Changing an antibody Fv at its interface with a Micromonosporaceae DNA-binding protein

The target, a DNA-binding protein from Micromonosporaceae or possibly one domain of it: MAAKVIRLMGAHEIRIRLGGVSRQRAYQITSRADFPKEVADLAQGKVWLTEDVEAWMKAHRRDEAEDGV

The starting binder, an antibody Fv: VH: EVQLVQSGAEVKKPGESLKISCKGSGYRFIKSDIGWVRQMPGKGLEWMGIIEPKNSKTRYSPSFQGQVTISADKSITTAYLQWSSLKASDTAMYYCARLRMTPFKVHLHWGQGTLVTVSS VL: DIVMTQTPLSSPVTLGQPASISCRSSQSVVDKKNVTELYWLQQRPGQPPRLLIYEVTQRASGVPDRFSGSGAGTDFTLKISRVEAEDVGVYYCMQAGKHPFTFGGGTKVEIK

The predicted pose of the binder on its target:
């Protein structure tokens, strides 16, 4: 039985996933009312499940494809 | 590419009706809202109102409520602005604007404008 | 309605020099999604408006980096670091945080 690996993202990982945006831009995006709820709020910052962030990204990514195709 | 193509210039007399159009292309029409903006000669921009084509919900700025009608026809990807009885003070340039706000950016694209001249 | 107050009304600028445009909102322009919906538009003579800046600081596609936006609360600024001939026109701030959307009165930028 393989151990489950829980994939997590902090602020740094989210900045990279958003295309290298600034800390301020990532804070704006993660502060949106519709952004996934964090699973932890540590001294070093908030932590999200990667699957939640990726699902949120997928749900909103189609805008860009429609305008860019 | 995203394009908003508006109907041509209009010359009208007071009391006449008018319906001008804004045809969108290059995007999913129901995914964006369409706003209308007035610019009187030599003046700034004024927001008139907006329609969500998905559900035909409209919102008007107070000074335009009851003065114009905004509508859309999804089947031909077109929004409309109409007056039942034009006044000389309706002489202006009218723009349509496509608005969609995503978490990543804002899409705000403008039509070329429709000049409406209302005079005796 | 949210009143957007722009200053100055006119900004004559020597080519290559900076320009700064101020916009103040009468109340918060943060929408229900917790996004500050403050935009800057450019209208060149005889042309429709064009989006320059959205969400206070974000440059729209194709906008040169000499344009920058800043601000917090109800006070916002558009800066052009080095004004070029093609920058002549009228600049508007716009809020889309609360209905009805509203514009500032505009600032005319011209070469002196």
């Amino acid at each position: 039985m393989a151990a489950k690996v829980i994939r997590l993202m902090g602020a740094h990982e989210i900045r990279i996933r958003l295309g290298g945006v600034s800390r301020q831009r990532a804070y704006q995006i993660t502060s949106r009312a519709d952004f996934p709820k964090e699973v932890a709020d540590l001294a070093q910052g908030k932590v999200w499940l990667t699957e939640d962030v990726e699902a949120w990204m997928k749900a909103h990514r189609r805008d860009e494809a429609e305008d860019g195709v | 590419e995203v394009q908003l193509v508006q109907s041509g210039a209009e010359v009208k007399k007071p009391g006449e009706s008018l319906k001008i159009s804004c045809k969108g292309s290059g995007y999913r029409f129901i995914k964006s809202d369409i706003g209308w903006v007035r610019q009187m000669p030599g003046k700034g921009l004024e927001w008139m109102g907006i329609i969500e084509p998905k559900n035909s919900k409209t919102r008007y700025s107070p000074s335009f409520q009851g003065q114009v009608t905004i509508s859309a026809d999804k089947s031909i990807t077109t929004a409309y602005l109409q007056w039942s009885s034009l006044k000389a003070s309706d002489t202006a340039m009218y723009y349509c604007a496509r608005l969609r706000m995503t978490p990543f950016k804002v899409h705000l694209h403008w039509g070329q404008g429709t000049l409406v001249t209302v005079s005796s | 309605d949210i009143v957007m107050t722009q200053t100055p009304l006119s900004s004559p600028v020597t080519l290559g020099q900076p320009a700064s445009i101020s916009c103040r909102s009468s109340q918060s322009v943060v929408d229900k999604k917790n996004v500050t919906e403050l935009y800057w538009l450019q209208q060149r003579p005889g042309q429709p408006p064009r989006l320059l800046i959205y969400e206070v600081t974000q440059r729209a596609s194709g906008v040169p980096d000499r344009f920058s936006g800043s601000g917090a609360g109800t006070d916002f600024t558009l800066k052009i670091s080095r004004v070029e001939a093609e920058d002549v026109g009228v600049y508007y701030c716009m809020q889309a945080g609360k209905h009805p959307f509203t514009f500032g009165g505009g600032t005319k930028v011209e070469i002196k």

Binder residues carry the prefix H: (heavy chain) or L: (light chain), and target residues have none. Numbering is sequential along each chain and follows no antibody scheme.

The site has a largely nonpolar patch around Leu18, Trp56, Met57 and His60, an acidic helical stretch bearing Asp63, Glu64, Glu66 and Asp67, and a polar region running from Gln24 to a loop at Arg32, Ala33 and Asp34. The heavy chain meets the first two, chiefly through its CDR-H3 loop, while the light chain faces the third. All structures and binding changes described here are computed predictions, not experimental observations. Each step is compared with the baseline, the best design up to that point.

1. The first step changes H:proline 103 to valine and H:histidine 107 to arginine. The proline rests against Arg32, Trp56 and His60, and the histidine hydrogen-bonds to Asp67. The variant is predicted to bind better and becomes the baseline. H:Val103 keeps the proline's partners, while H:Arg107 forms salt bridges with Glu64 and Asp67, although H:Phe104 loses contact with Trp56. A long, positive side chain beside the acidic stretch plausibly explains the gain, but neither change is tested alone.

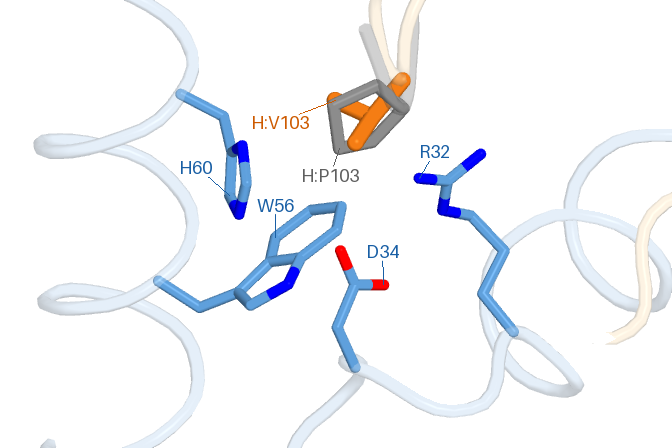
H:proline 103 to valine beside Arg32, Trp56 and His60, with the old side chain gray, the new one orange and target residues blue. In every panel, a dashed line is a polar contact in that particular model; the text follows the consensus of the predictions, so the two can differ.

2. This step changes H:arginine 100 to lysine, H:phenylalanine 104 to tyrosine and H:arginine 107 to leucine. In CDR-H3, H:Arg100 pairs with Asp63 and Asp67, H:Arg107 pairs with Glu64 and Asp67, and the phenylalanine lies against Met57, His60, Arg61 and Glu64. Given these changes, the binder is expected to bind far worse. No reliable bound structure emerges. Leucine removes a charge and tyrosine adds a hydroxyl near nonpolar surface, so either could be costly.

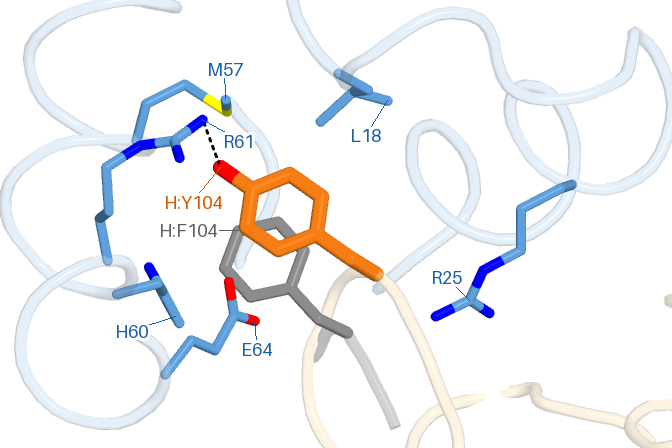
H:phenylalanine 104 to tyrosine, with Leu18, Met57, His60 and Arg61.

3. The changes are H:arginine 100 to histidine, H:threonine 102 to tyrosine and H:valine 103 to tyrosine. The arginine bridges Asp63 and Asp67, the threonine hydrogen-bonds to Glu64, and the valine touches Arg32, Trp56 and His60. For this combination, predicted binding ends up much weaker. The new contacts are uncertain, but the mostly neutral histidine is a poor substitute in salt bridges, and the tyrosines may crowd the loop.

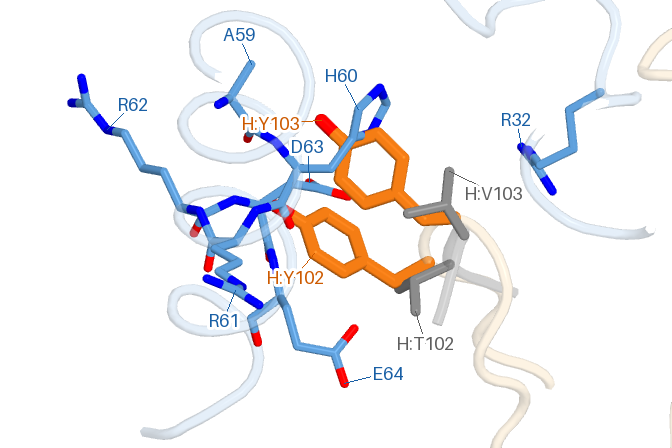
H:valine 103 to tyrosine and H:threonine 102 to tyrosine, overlaid on the baseline pose near Arg32, His60 and Glu64.

4. Next come H:tyrosine 27 to valine, H:valine 103 to serine and L:threonine 57 to histidine. The tyrosine, in CDR-H1, grazes Asp67 and Val69, and the threonine, in CDR-L2, grazes Gln24 and Gln28. H:Val103 sits against Arg32, Trp56 and His60. The changes severely compromise predicted affinity, leaving no dependable placement. Small, polar serine may cover Trp56 poorly.

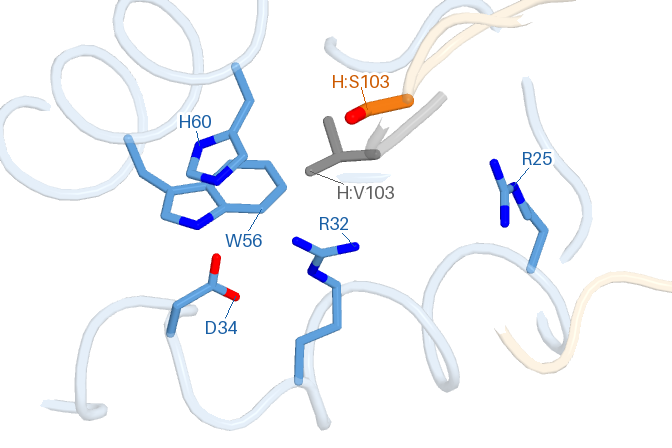
H:valine 103 to serine, with Arg32, Trp56 and His60.

5. This step changes H:valine 103 and H:phenylalanine 104 to asparagine. Together the old residues cover Trp56, Met57, His60 and their neighbors. The variant is predicted to be far less able to bind. Its contacts cannot be assigned, but amides would probably shield this patch from water less well than hydrocarbon side chains do.

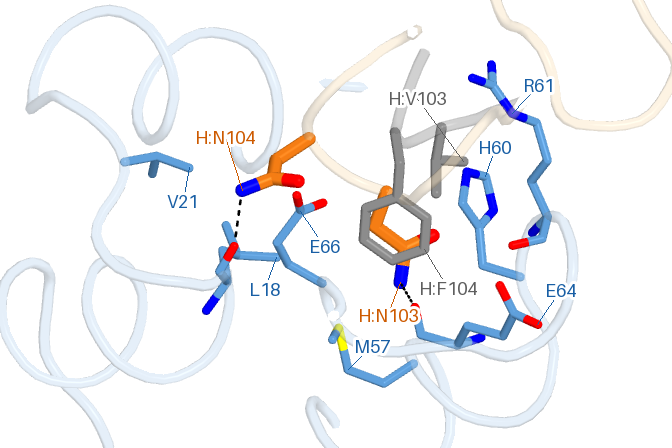
H:valine 103 and H:phenylalanine 104 to asparagine, with Leu18, Met57, His60 and Arg61.

6. In CDR-H1, the changes are H:tyrosine 27 to arginine and H:arginine 28 to glutamine. The tyrosine brushes Asp67 and Val69, and the arginine lies along Glu66 and Val69. With this pair, the binder is expected to bind much worse, and its position is unresolved. Net charge is unchanged, which suggests that the placement of the charge, or the tyrosine ring itself, matters.

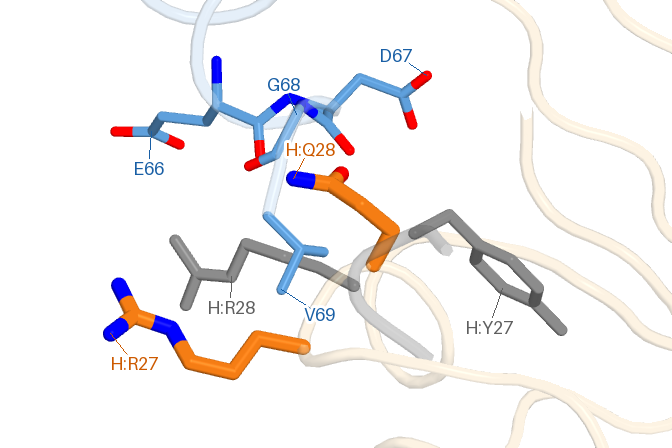
H:tyrosine 27 to arginine and H:arginine 28 to glutamine, overlaid on the baseline pose near Glu66, Asp67 and Val69.

7. This step combines H:arginine 107 to lysine, L:lysine 33 to tyrosine and L:glutamine 58 to tryptophan. The arginine bridges Glu64 and Asp67, and the glutamine touches Arg25. L:Lys33, in CDR-L1, sits near the like-charged Arg32 and shares a backbone hydrogen bond with Ala33. Here modelled binding ends up far worse, without a trustworthy structure. Lysine may fail to reproduce arginine's broad bonding geometry, or the new rings may not fit.

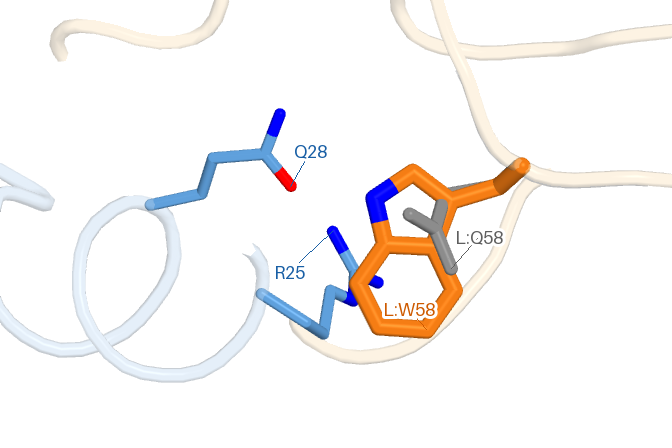
L:glutamine 58 to tryptophan, overlaid on the baseline pose near Arg25 and Gln28.

8. The changes are H:glycine 26 to proline, H:tyrosine 27 to leucine and H:valine 103 to leucine. The first two residues skim the target's end around Val69, while the valine meets Arg32, Trp56 and His60. The set sharply reduces predicted affinity, and no clear contacts can be read. Proline may distort CDR-H1, and leucine, although nonpolar, may be too long for the valine's place.

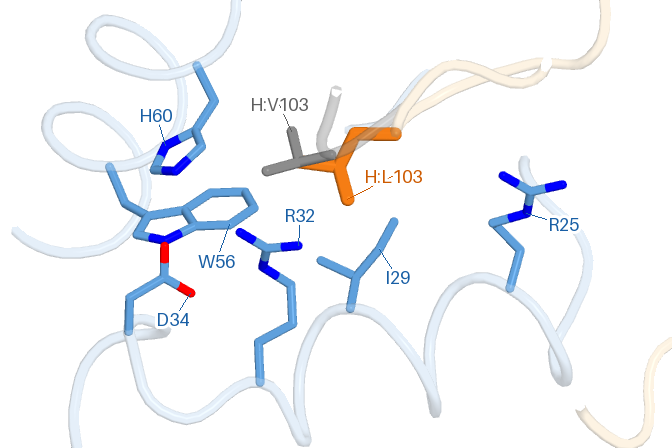
H:valine 103 to leucine, with Ile29, Arg32, Trp56 and His60.

9. Within CDR-H3, this step changes H:arginine 98 to histidine and H:valine 103 to tryptophan. The arginine pairs with Asp67, and the valine adjoins Arg32, Trp56 and His60. The variant is computed to bind far less well. With its placement uncertain, a lost salt bridge and crowding by the large indole ring are only possible causes.

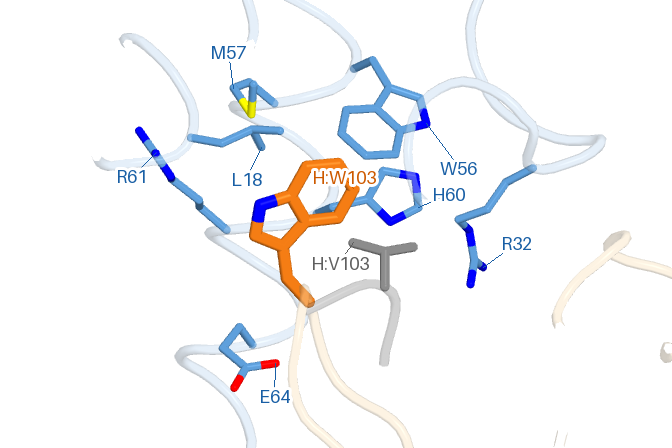
H:valine 103 to tryptophan, overlaid on the baseline pose near Arg32, Trp56 and His60.

10. Next are H:lysine 31 to histidine, H:valine 103 to alanine and L:glutamine 58 to tryptophan. The CDR-H1 lysine bridges Asp63 and Glu66, the valine contacts Arg32, Trp56 and His60, and the glutamine leans on Arg25. So changed, the binder is expected to bind far worse. No firm arrangement is found, and lost charge, reduced nonpolar contact and added bulk could each contribute.

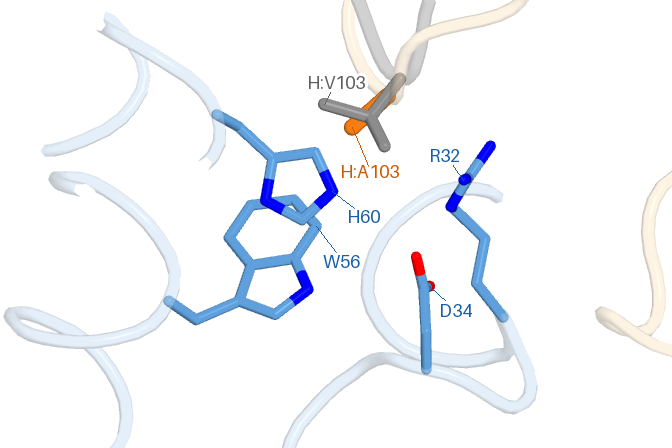
H:valine 103 to alanine, with Arg32, Trp56 and His60.

11. This step changes H:tyrosine 27 to asparagine, H:arginine 28 to glycine and H:lysine 31 to glutamine. The tyrosine grazes Asp67 and Val69, the arginine touches Glu66 and Val69, and the lysine pairs with Asp63 and Glu66. Predicted binding ends up much poorer, with the interface undefined. Removing two positive charges from CDR-H1 probably weakens its attraction to the acidic stretch.

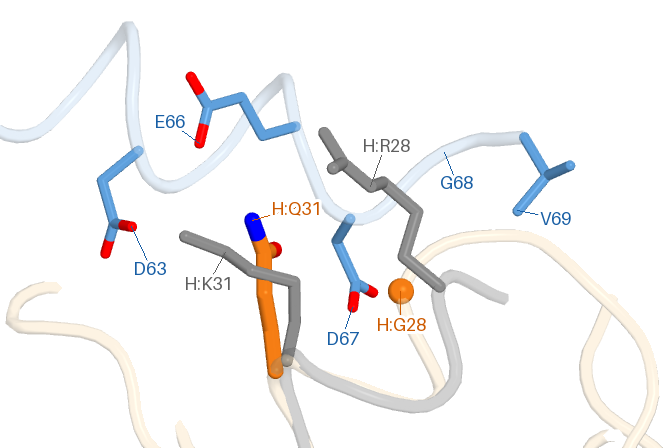
H:arginine 28 to glycine and H:lysine 31 to glutamine, overlaid on the baseline pose near Asp63, Glu66 and Val69.

12. The changes are L:lysine 33 to aspartate and L:glycine 97 to threonine. The lysine lies by Arg32 and Ala33, whereas the glycine, in CDR-L3, has no lasting target contact. The pair greatly lowers computed affinity and yields no credible complex. Aspartate might complement Arg32, but it could also repel Asp34. Alternatively, threonine may disturb a loop that needs glycine.

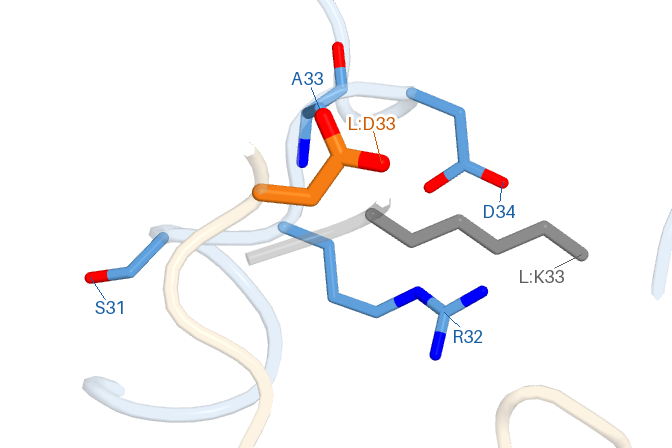
L:lysine 33 to aspartate, overlaid on the baseline pose near Arg32, Ala33 and Asp34.

13. This step changes H:glycine 26 to asparagine and H:tyrosine 27 to serine. Both old residues brush Val69, and the tyrosine also brushes Asp67. The variant is predicted to be much less able to bind and cannot be placed reliably. Such light contacts do not explain the loss, so these residues may instead support the shape of CDR-H1.

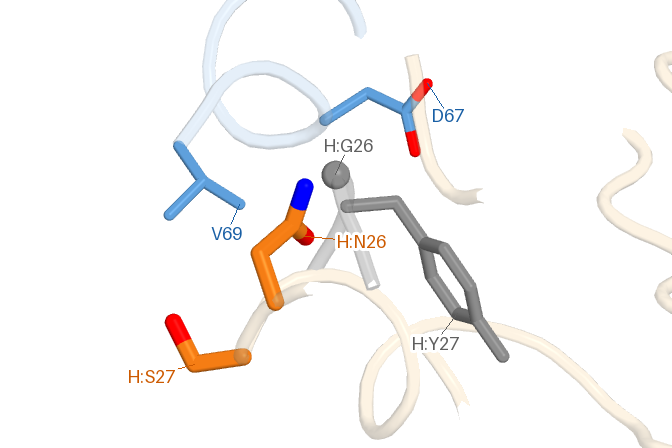
H:glycine 26 to asparagine and H:tyrosine 27 to serine, overlaid on the baseline pose near Asp67 and Val69.

14. The changes are H:tyrosine 27 to phenylalanine, L:lysine 33 to methionine and L:glutamate 55 to arginine. The tyrosine skims Asp67 and Val69, the lysine neighbors Arg32 and Ala33, and the CDR-L2 glutamate forms a salt bridge with Arg25. Given these, the binder is expected to bind worse. H:Phe27 remains peripheral, and L:Met33 keeps the Ala33 bond while touching Asp34. L:Arg55 makes a backbone hydrogen bond with Gln28 but loses the Arg25 bridge and approaches Arg32. Elsewhere, H:Phe104 gains Leu18 and Ile29, while the bridges from H:Lys31 to Asp63 and H:Arg100 to Asp67 disappear. Poorer charge pairing probably outweighs the added contacts.

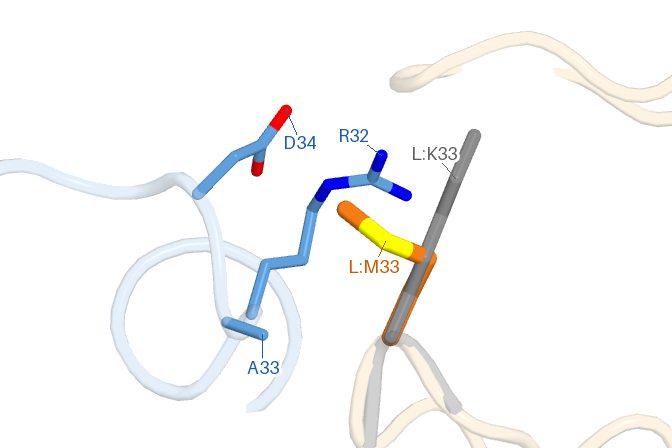
L:lysine 33 to methionine, with Arg32, Ala33 and Asp34.

15. This step changes H:arginine 107 to serine and L:asparagine 34 to glycine. The arginine pairs with Glu64 and Asp67, and the CDR-L1 asparagine hydrogen-bonds to the backbone of Ser31. Modelled binding ends up far weaker. The structure is uncertain, but neither replacement seems long enough to preserve those interactions.

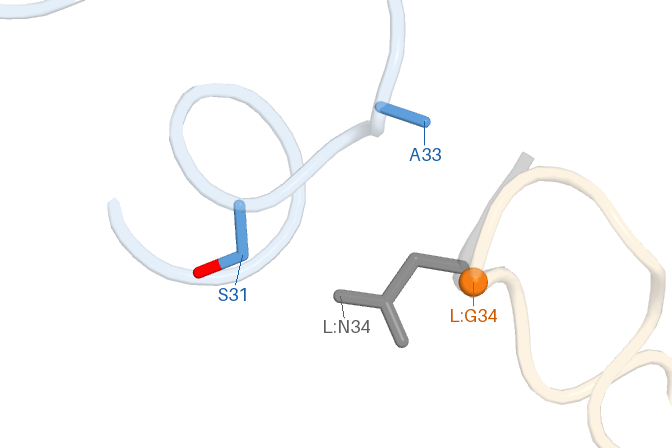
L:asparagine 34 to glycine, overlaid on the baseline pose near Ser31 and Ala33.

16. The baseline, still that of step 1, receives H:methionine 101 to lysine, H:valine 103 to proline and L:threonine 57 to glutamine. The methionine has no stable target contact, the valine meets Arg32, Trp56 and His60, and the threonine just reaches Gln24 and Gln28. The changes boost predicted affinity, and all enter the baseline. L:Gln57 rests on Gln24 and hydrogen-bonds to Gln28. The restored H:Pro103 keeps the valine's partners and adds a backbone hydrogen bond to Arg25. H:Phe104 gains Leu18 and Trp56, and L:Glu55 gains a backbone hydrogen bond with Gln28. Glutamine's reach and proline's rigidity may both help, while H:Lys101 finds no consistent partner.

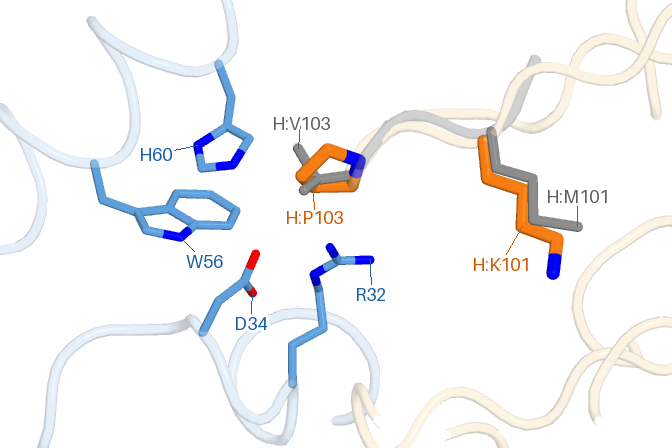
H:valine 103 to proline and H:methionine 101 to lysine, with Arg32, Trp56 and His60.

17. This step changes H:valine 106 to threonine and L:lysine 33 to leucine. The CDR-H3 valine makes no persistent target contact, and the lysine bonds to the Ala33 backbone with its charge near Arg32. The variant is predicted to bind better and becomes the baseline. L:Leu33 keeps the backbone bond and settles against Asp34, H:Thr106 has no regular partner, and H:Phe104 loses contact with Glu64. Relief of repulsion from Arg32 is a likely reason, though an indirect effect of threonine is possible. Methionine offers similar relief in step 14, where the other changes may mask it.

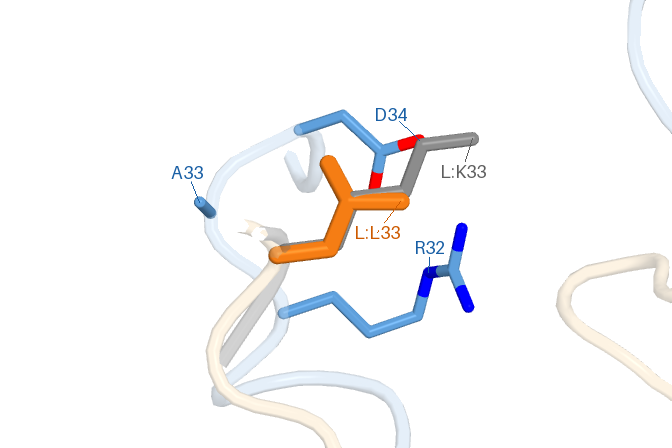
L:lysine 33 to leucine, with Arg32, Ala33 and Asp34.

The best design is that of step 17, predicted to bind far better than the start. It carries H:Lys101, H:Thr106, H:Arg107, L:Leu33 and L:Gln57, with the original proline back at H:103.

Its sequence: VH: EVQLVQSGAEVKKPGESLKISCKGSGYRFIKSDIGWVRQMPGKGLEWMGIIEPKNSKTRYSPSFQGQVTISADKSITTAYLQWSSLKASDTAMYYCARLRKTPFKTRLHWGQGTLVTVSS VL: DIVMTQTPLSSPVTLGQPASISCRSSQSVVDKLNVTELYWLQQRPGQPPRLLIYEVQQRASGVPDRFSGSGAGTDFTLKISRVEAEDVGVYYCMQAGKHPFTFGGGTKVEIK

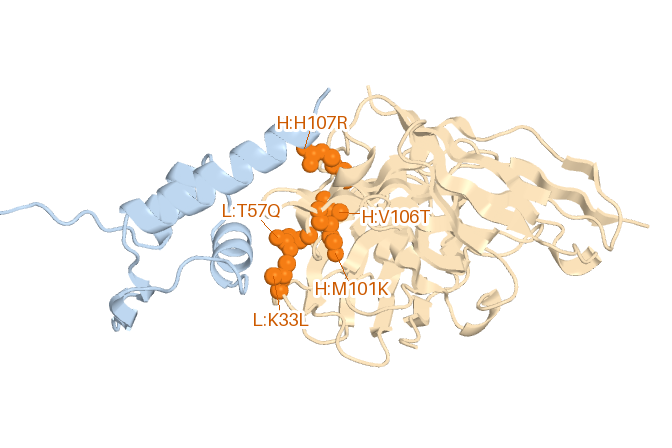
The final complex, with the target pale blue, the binder pale orange and side chains that differ from the start as orange spheres.

The predictions favor a binder that meets the acidic stretch with long, positive side chains, namely arginines at H:28, H:98, H:100 and H:107 and lysine at H:31, supported by a hydrogen bond from H:Thr102 to Glu64. Over Trp56 and His60, they favor a compact, nonpolar proline or valine at H:103 beside phenylalanine at H:104. Along the polar region, they favor glutamate at L:55 opposite Arg25, hydrogen-bonding amides at L:34 and L:57, and an uncharged leucine at L:33.

Because every step combines changes, the individual preferences remain inferences. With that limit, the predictions argue against stripping positive charge from the heavy-chain contacts, bringing it close to Arg32, or making H:103 polar, very small or bulky. They also favor keeping H:Gly26 and H:Tyr27, however lightly these touch the target.